# Changing a minibinder against a pyrophosphokinase

The target is 2-amino-4-hydroxy-6-hydroxymethyldihydropteridine pyrophosphokinase from Gammaproteobacteria, an enzyme of folate biosynthesis.

Target sequence: MSVLSLMRCMNSQNNITLESKDLITVLISLGANLPSRFGTPIQTLSAAITNIANFANGKLLTSSFYQTEAVDCAPETPDFINAVVAVQLPKLITATELLGFLQELEKEFGRANDDAKNSPRKLDLDVLYFGDQLVTSRELEIPHPRAAERRFVIEPLTEIAPNLVLPGQSVSVQALLESLPIYPKVTKLH

The site includes the target's N-terminal helix, a helix bearing Phe55, another bearing Glu97 and Phe101, and the strand and loop from Gln88 to Ile93. The binder is a helical protein of 86 residues.

Starting binder: MKEKLRFLMYFSLAVKFYIAYKQDKKGLKGLDEKTLEKLRKLAKEIIKKKEKGEDYSKAAEKFIKILRETFKDNKEFQKFLDEIER

Predicted complex (target, then binder):
Amino acid sequence: MSVLSLMRCMNSQNNITLESKDLITVLISLGANLPSRFGTPIQTLSAAITNIANFANGKLLTSSFYQTEAVDCAPETPDFINAVVAVQLPKLITATELLGFLQELEKEFGRANDDAKNSPRKLDLDVLYFGDQLVTSRELEIPHPRAAERRFVIEPLTEIAPNLVLPGQSVSVQALLESLPIYPKVTKLH
Amino acid sequence: MKEKLRFLMYFSLAVKFYIAYKQDKKGLKGLDEKTLEKLRKLAKEIIKKKEKGEDYSKAAEKFIKILRETFKDNKEFQKFLDEIER
Repeated sequence: MSVLSLMRCMNSQNNITLESKDLITVLISLGANLPSRFGTPIQTLSAAITNIANFANGKLLTSSFYQTEAVDCAPETPDFINAVVAVQLPKLITATELLGFLQELEKEFGRANDDAKNSPRKLDLDVLYFGDQLVTSRELEIPHPRAAERRFVIEPLTEIAPNLVLPGQSVSVQALLESLPIYPKVTKLH
Repeated sequence: MKEKLRFLMYFSLAVKFYIAYKQDKKGLKGLDEKTLEKLRKLAKEIIKKKEKGEDYSKAAEKFIKILRETFKDNKEFQKFLDEIER
């Protein structure tokens, strides 16, 4: 029995549920624009999704990959690849513990330069939704404060959860998408 | 840091097992009933201790040890656990 087969066997559920006595739904935004030890940005995001799946209970729901223009950045900045995933975690895992996991994953994926000074990350992970909670602390803000303003977050999120209303918002992510500027360009990859 | 994440991963595995056990033992077919009962008791202990903010590390280590023995011939699973414990 493979590790993947064991993990699927232990998860027993075939779809994502938003309501469970023992589970909480979490939405995570992923981004990459640089090569990593895993290869291309798409391969980097795929590796990150595998690590998140090992942490999750139930089925992992992943958006398509999207390509986002790197506007107002340094010249020659590569385009980003973005995606959003939905997972279910045990309710007893705290937002702080999730943040620690994601930060360690980002650290393991590394930085563009060993200088460490203002170097871009090879992997960007943000929590968009943590079981309908609005988390506002010095260390953690869920959703990320600018998530609702970013087409590269909202468009993938709309693909998998169009009717979701993010904490702190009064309209669905579909409605947010319809009101967002069309620039920077975000293109769904097939 | 790595040790806290390791035990958080062990906790998540214990919850996955406990949910599968409670919902449908069919997905756990291939384990004898003695092993299932040991794993169930440990998973329940881990969950209760986490809920109370108590140290669950000893119960988690026992739980993982039983999983390693149960799946000793599964190289992929052993490699997965080795990576968590590295």

All structures and binding effects here come from computation, not experiment. Each variant is made from and compared with the baseline, the best design so far.

## K50F

Problem: What happens when binder Lys50, in helix 3, becomes phenylalanine?

Solution: K50F comes out far behind in the prediction and is dropped. Lysine forms a salt bridge with target Glu97 and hydrogen-bonds to the target's Leu92 backbone. A phenyl ring can do neither, which may explain why the variant has no reliable placement.

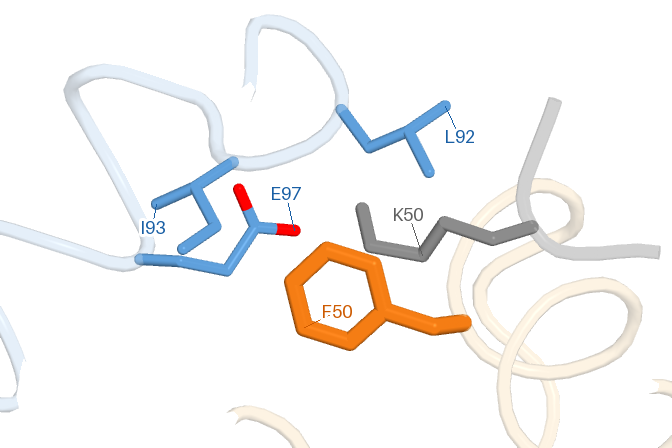
K50F near target Leu92, Ile93 and Glu97, with the old side chain gray, the new one orange and target residues blue. Here and below, any dashes link polar atoms that lie close in one sampled model; some don't hold up in repeat predictions, and the text doesn't count them.

## F80H

Problem: How does histidine compare with binder Phe80 in helix 5?

Solution: F80H strengthens the modelled interaction and joins the baseline. Histidine keeps phenylalanine's packing on target Asn54 and adds a hydrogen bond to target Asn57; a polar ring plausibly suits these amides. The binder shifts, its Met9 backbone bonds to Asn57, and its Ser12 trades a bond to the target's Phe55 backbone for one to Asn57.

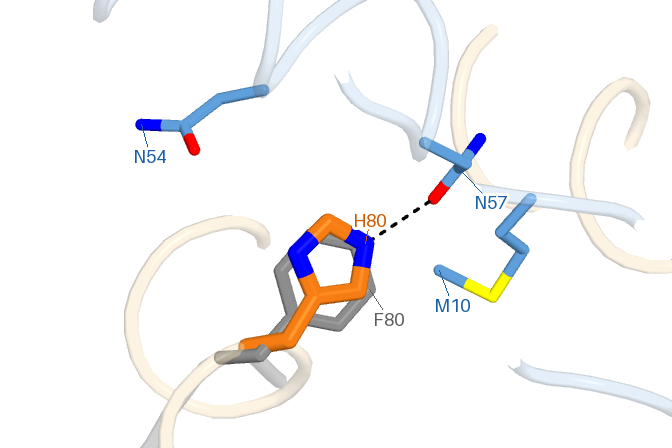
F80H near target Met10, Asn54 and Asn57, with the old binder overlaid on the new pose.

## F11M/L28I

Problem: What follows from changing binder Phe11 in helix 1 and Leu28 in helix 2?

Solution: F11M/L28I is computed to be strongly unfavorable and is discarded. In the baseline, Phe11 covers target Pro90, Leu92 and Ile93, while Leu28 touches target Met1. The variant finds no dependable pose. Flexible methionine may cover that hydrophobic patch poorly, but the two effects cannot be separated.

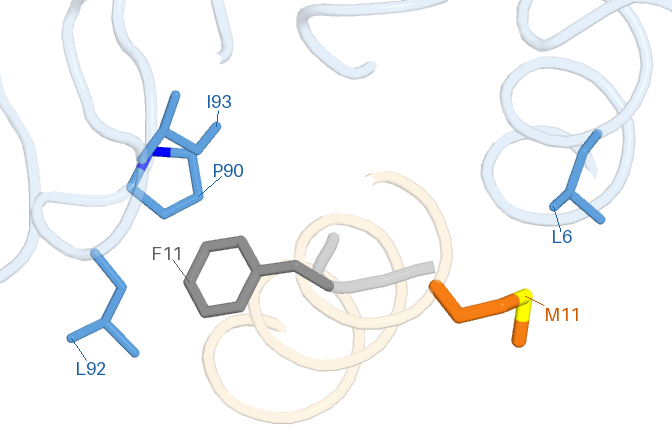
F11M with target Leu6, Pro90, Leu92 and Ile93.

## L5F/S12I

Problem: How do larger side chains fare at binder positions 5 and 12 in helix 1?

Solution: L5F/S12I is expected to enhance affinity, and both changes carry forward. Phe5 keeps leucine's contacts with target Phe101 and Glu104 and also reaches Gly100. Ile12 gives up serine's bond to target Asn57 but extends its packing from Pro90 to Phe55, Ala56 and Ile93. Burying more nonpolar surface probably helps, though neither change is tested alone.

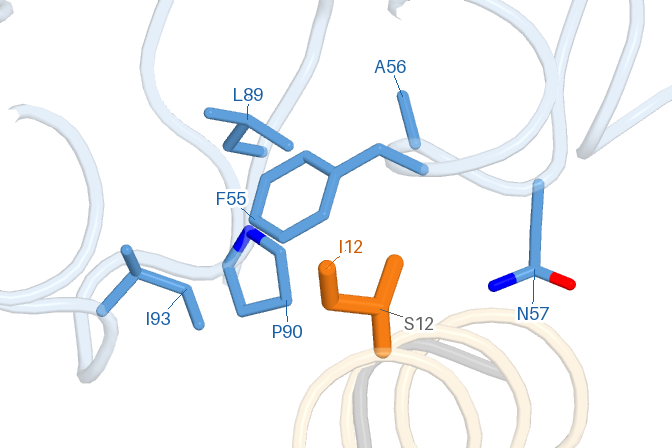
S12I with target Phe55, Ala56, Asn57, Leu89, Pro90 and Ile93.

## N74D

Problem: What does a negative charge do at binder loop residue Asn74?

Solution: N74D comes out level in the prediction and is not kept. Asparagine only grazes target Val3, whereas aspartate hydrogen-bonds to target Ser2 and the Val3 backbone. These bonds may merely replace bonds to water.

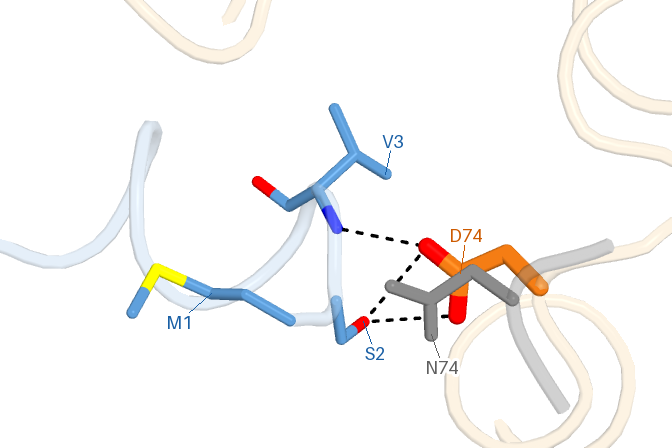
N74D beside target Met1, Ser2 and Val3.

## L8F

Problem: What if binder Leu8, in helix 1, becomes aromatic?

Solution: The modelled interaction gets much weaker with L8F, so leucine stays. The ring retains leucine's contacts with target Phe55, Ile93 and Glu97 and adds Phe101. However, the pose moves: binder Met9 and Leu13 lose target Asn57, and binder Ile12 loses target Ala56. The extra bulk seems to unseat the helix.

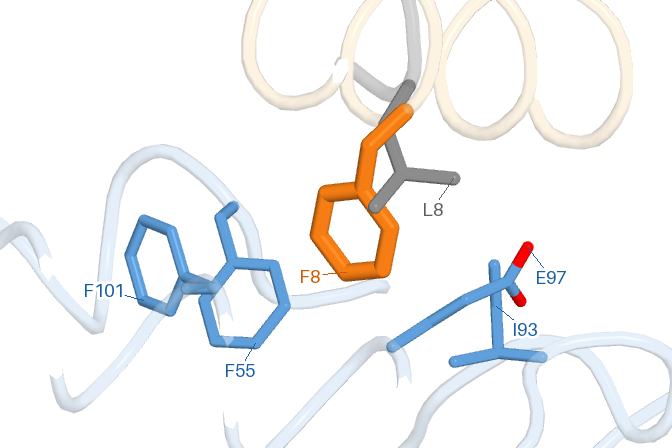
L8F among target Phe55, Ile93, Glu97 and Phe101.

## E51K

Problem: Does reversing the charge of binder Glu51, in helix 3, matter?

Solution: Predicted affinity is about the same with E51K, and the baseline stands. Both residues lie against target Leu92, suggesting a contact that uses their aliphatic stems rather than their charges.

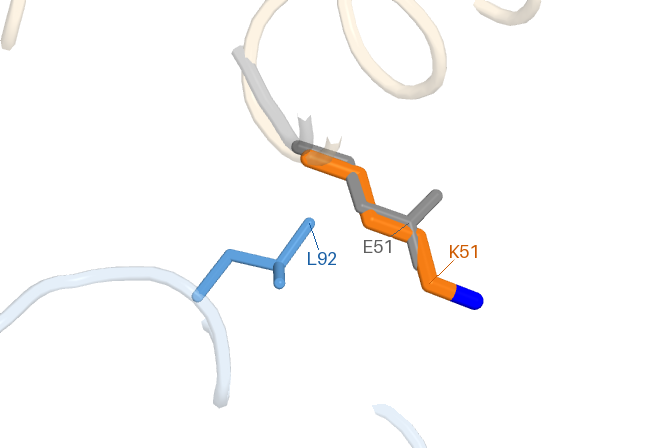
E51K beside target Leu92.

## F71W

Problem: How does tryptophan compare with binder Phe71 in helix 4?

Solution: F71W is computed to be roughly neutral and is set aside. Phenylalanine touches target Val3; the larger ring also reaches Met1, Ser2 and Leu6. Elsewhere, binder His80 exchanges target Asn54 for Met10. The contacts do not explain why wider coverage brings no gain.

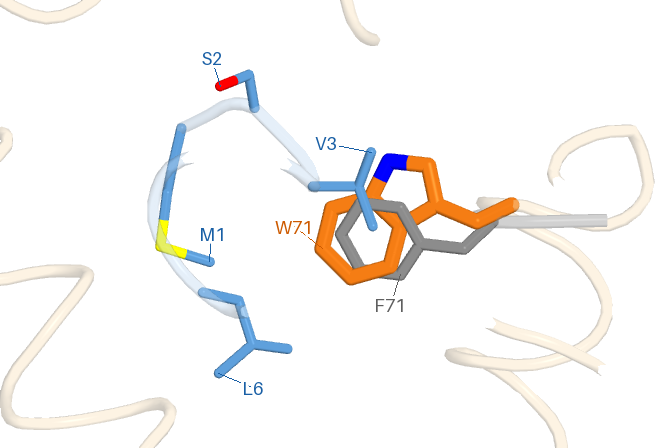
F71W with target Met1, Ser2, Val3 and Leu6.

## M9A

Problem: What is the effect of shortening binder Met9 in helix 1?

Solution: M9A comes out ahead in the prediction and enters the baseline. Alanine still touches target Phe55 and keeps the backbone bond to Asn57. Methionine's contact with target Asn54 disappears, as does binder Leu8's with target Ile93. Lost contacts cannot explain a gain; perhaps alanine relieves crowding or steadies the helix.

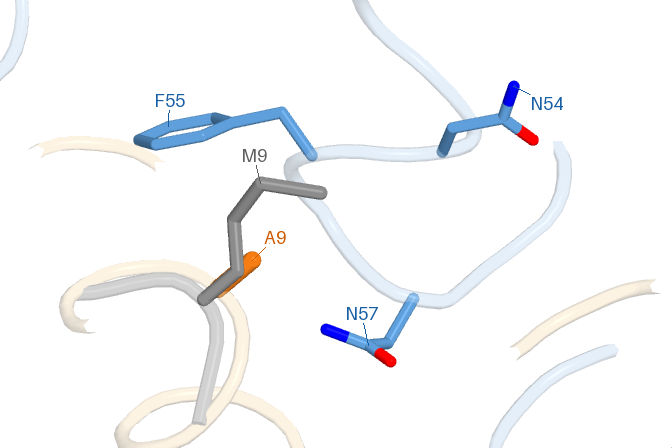
M9A near target Asn54, Phe55 and Asn57.

## H80V

Problem: What happens with valine in place of binder His80?

Solution: H80V is expected to reduce affinity, so histidine remains. Histidine packs against target Met10 and hydrogen-bonds to Asn57, while the short, nonpolar valine only brushes Asn57. Together with phenylalanine's result, this suggests the position benefits from a side chain able to make that bond.

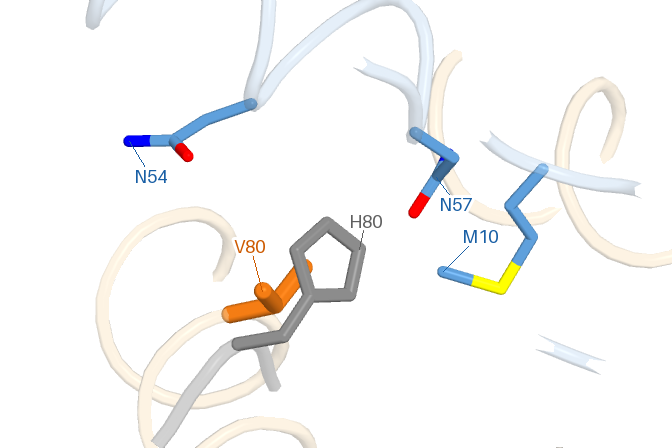
H80V near target Met10, Asn54 and Asn57.

## F5V/A9I

Problem: How do β-branched residues fare at binder positions 5 and 9?

Solution: F5V/A9I falls behind in the prediction and is not adopted. Val5 keeps target Phe101 and gains Phe55, but loses the ring's contacts with Gly100 and Glu104. Ile9 makes the same contacts as alanine, and the pose shifts. Reduced reach at 5, crowding at 9 or the lower helix propensity of both could be responsible.

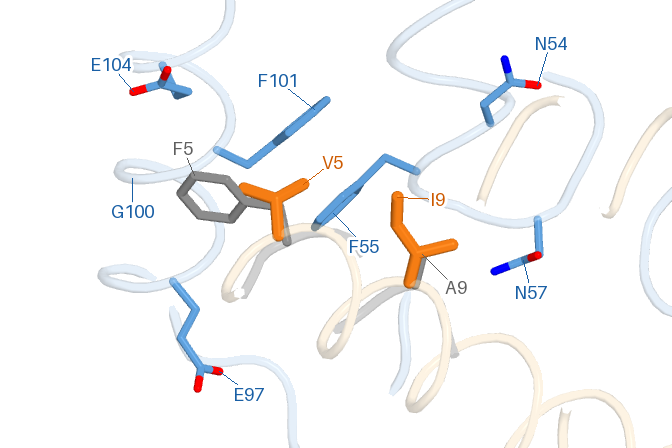
F5V/A9I with target Asn54, Phe55, Asn57, Glu97, Gly100, Phe101 and Glu104.

## G30T

Problem: What does a side chain do at binder loop residue Gly30?

Solution: G30T leaves the modelled interaction essentially unchanged and is not retained. Glycine has no consistent target contact, and threonine merely skims target Met1 and Ser2, probably too lightly to matter.

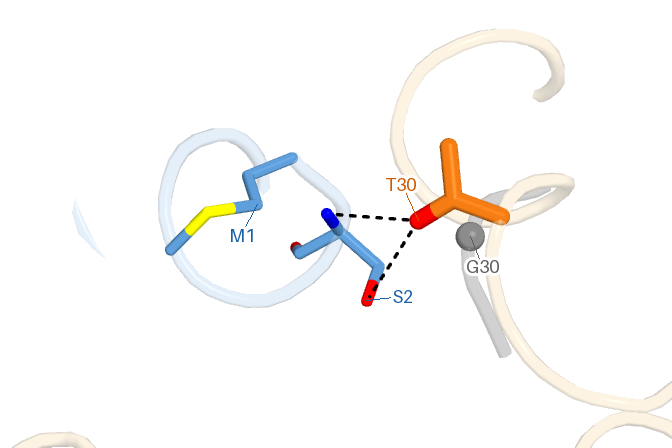
G30T near target Met1 and Ser2.

## K29E

Problem: What follows a charge reversal at binder Lys29 in helix 2?

Solution: K29E ties with the baseline in the prediction, and lysine stays. Lysine has no lasting target partner. The pose shifts, but glutamate only grazes target Met1 and Ser2 and forms no salt bridge, so its charge likely contributes little.

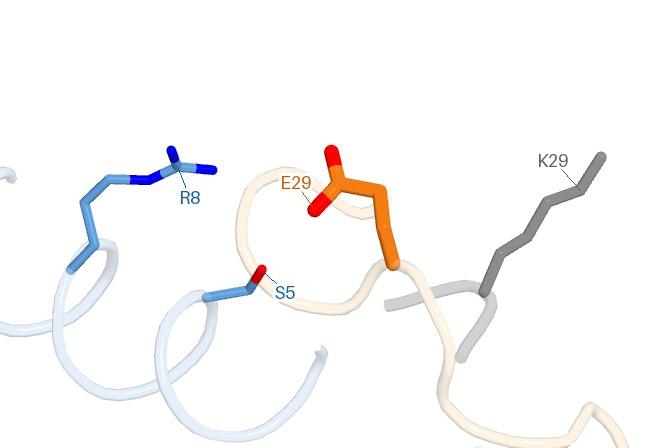
K29E with target Ser5 and Arg8, the old binder overlaid on the new pose.

## K16A/F17V

Problem: What if binder Lys16 and Phe17, in helix 1, both shrink?

Solution: K16A/F17V is expected to reduce affinity sharply and is dropped. Lys16 rests on target Cys9 and hydrogen-bonds to the Ala56 backbone, while Phe17 packs against target Leu6. The variant cannot be placed with confidence. Losing the bond, the packing or both could account for this.

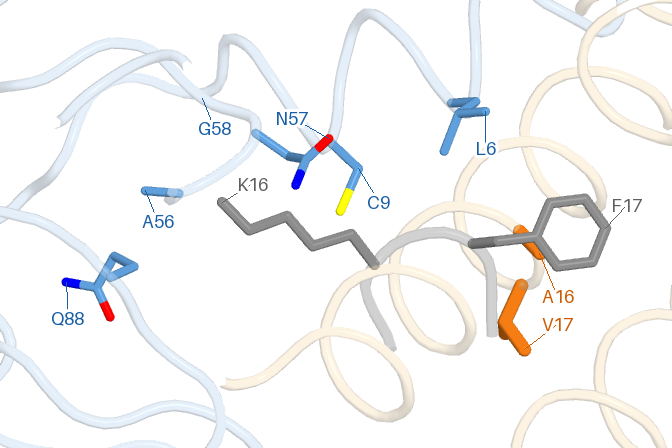
K16A/F17V overlaid on the earlier design's pose, with target Leu6, Cys9, Ala56, Asn57, Gly58 and Gln88.

## F71Q

Problem: How does a polar side chain fare in place of binder Phe71?

Solution: F71Q makes little computed difference, so the baseline holds. Glutamine touches target Val3 as phenylalanine does. The pose shifts, with binder Leu28 replacing binder Phe77 against target Leu6. Since tryptophan is also neutral, this position appears tolerant.

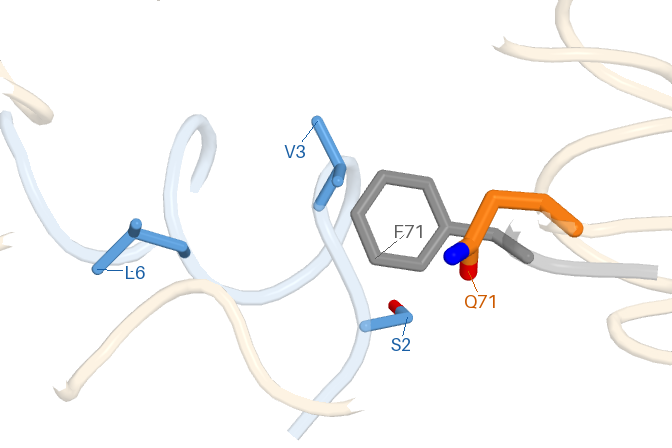
F71Q near target Ser2, Val3 and Leu6.

## The resulting design

The best design carries L5F/M9A/S12I/F80H and comes out far ahead of the start in the prediction, with a confidently modelled interface.

Final binder: MKEKFRFLAYFILAVKFYIAYKQDKKGLKGLDEKTLEKLRKLAKEIIKKKEKGEDYSKAAEKFIKILRETFKDNKEFQKHLDEIER

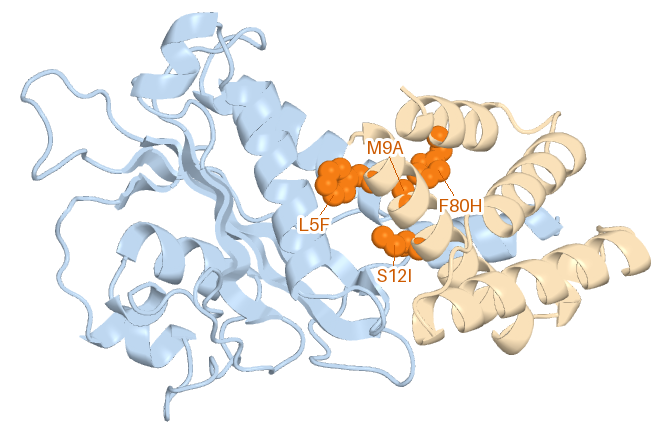
The final complex, with the target pale blue, the binder pale orange and side chains that differ from the start as orange spheres.

## What this target wants

The predictions favor a closely fitted, mostly hydrophobic face on binder helix 1. Phe5 covers target Gly100, Phe101 and Glu104; Phe11 and Ile12 cover the patch around target Pro90 and Ile93. Support for those residues comes from paired changes, as it does for binder Lys16 and Phe17. Beside target Phe55, single changes favor leucine over phenylalanine at binder position 8 and alanine over methionine at 9.

They also favor specific polar partners: binder Lys50 for target Glu97 and the Leu92 backbone, and binder His80 for target Asn57. Binder positions 29, 30, 51, 71 and 74 tolerate the changes tried, without predicted benefit.

On this computed evidence, avoid nonpolar replacements at binder positions 50 and 80, extra bulk at 8, and shrinking 16 and 17 together. Fit and matching chemistry appear to matter more than added contacts.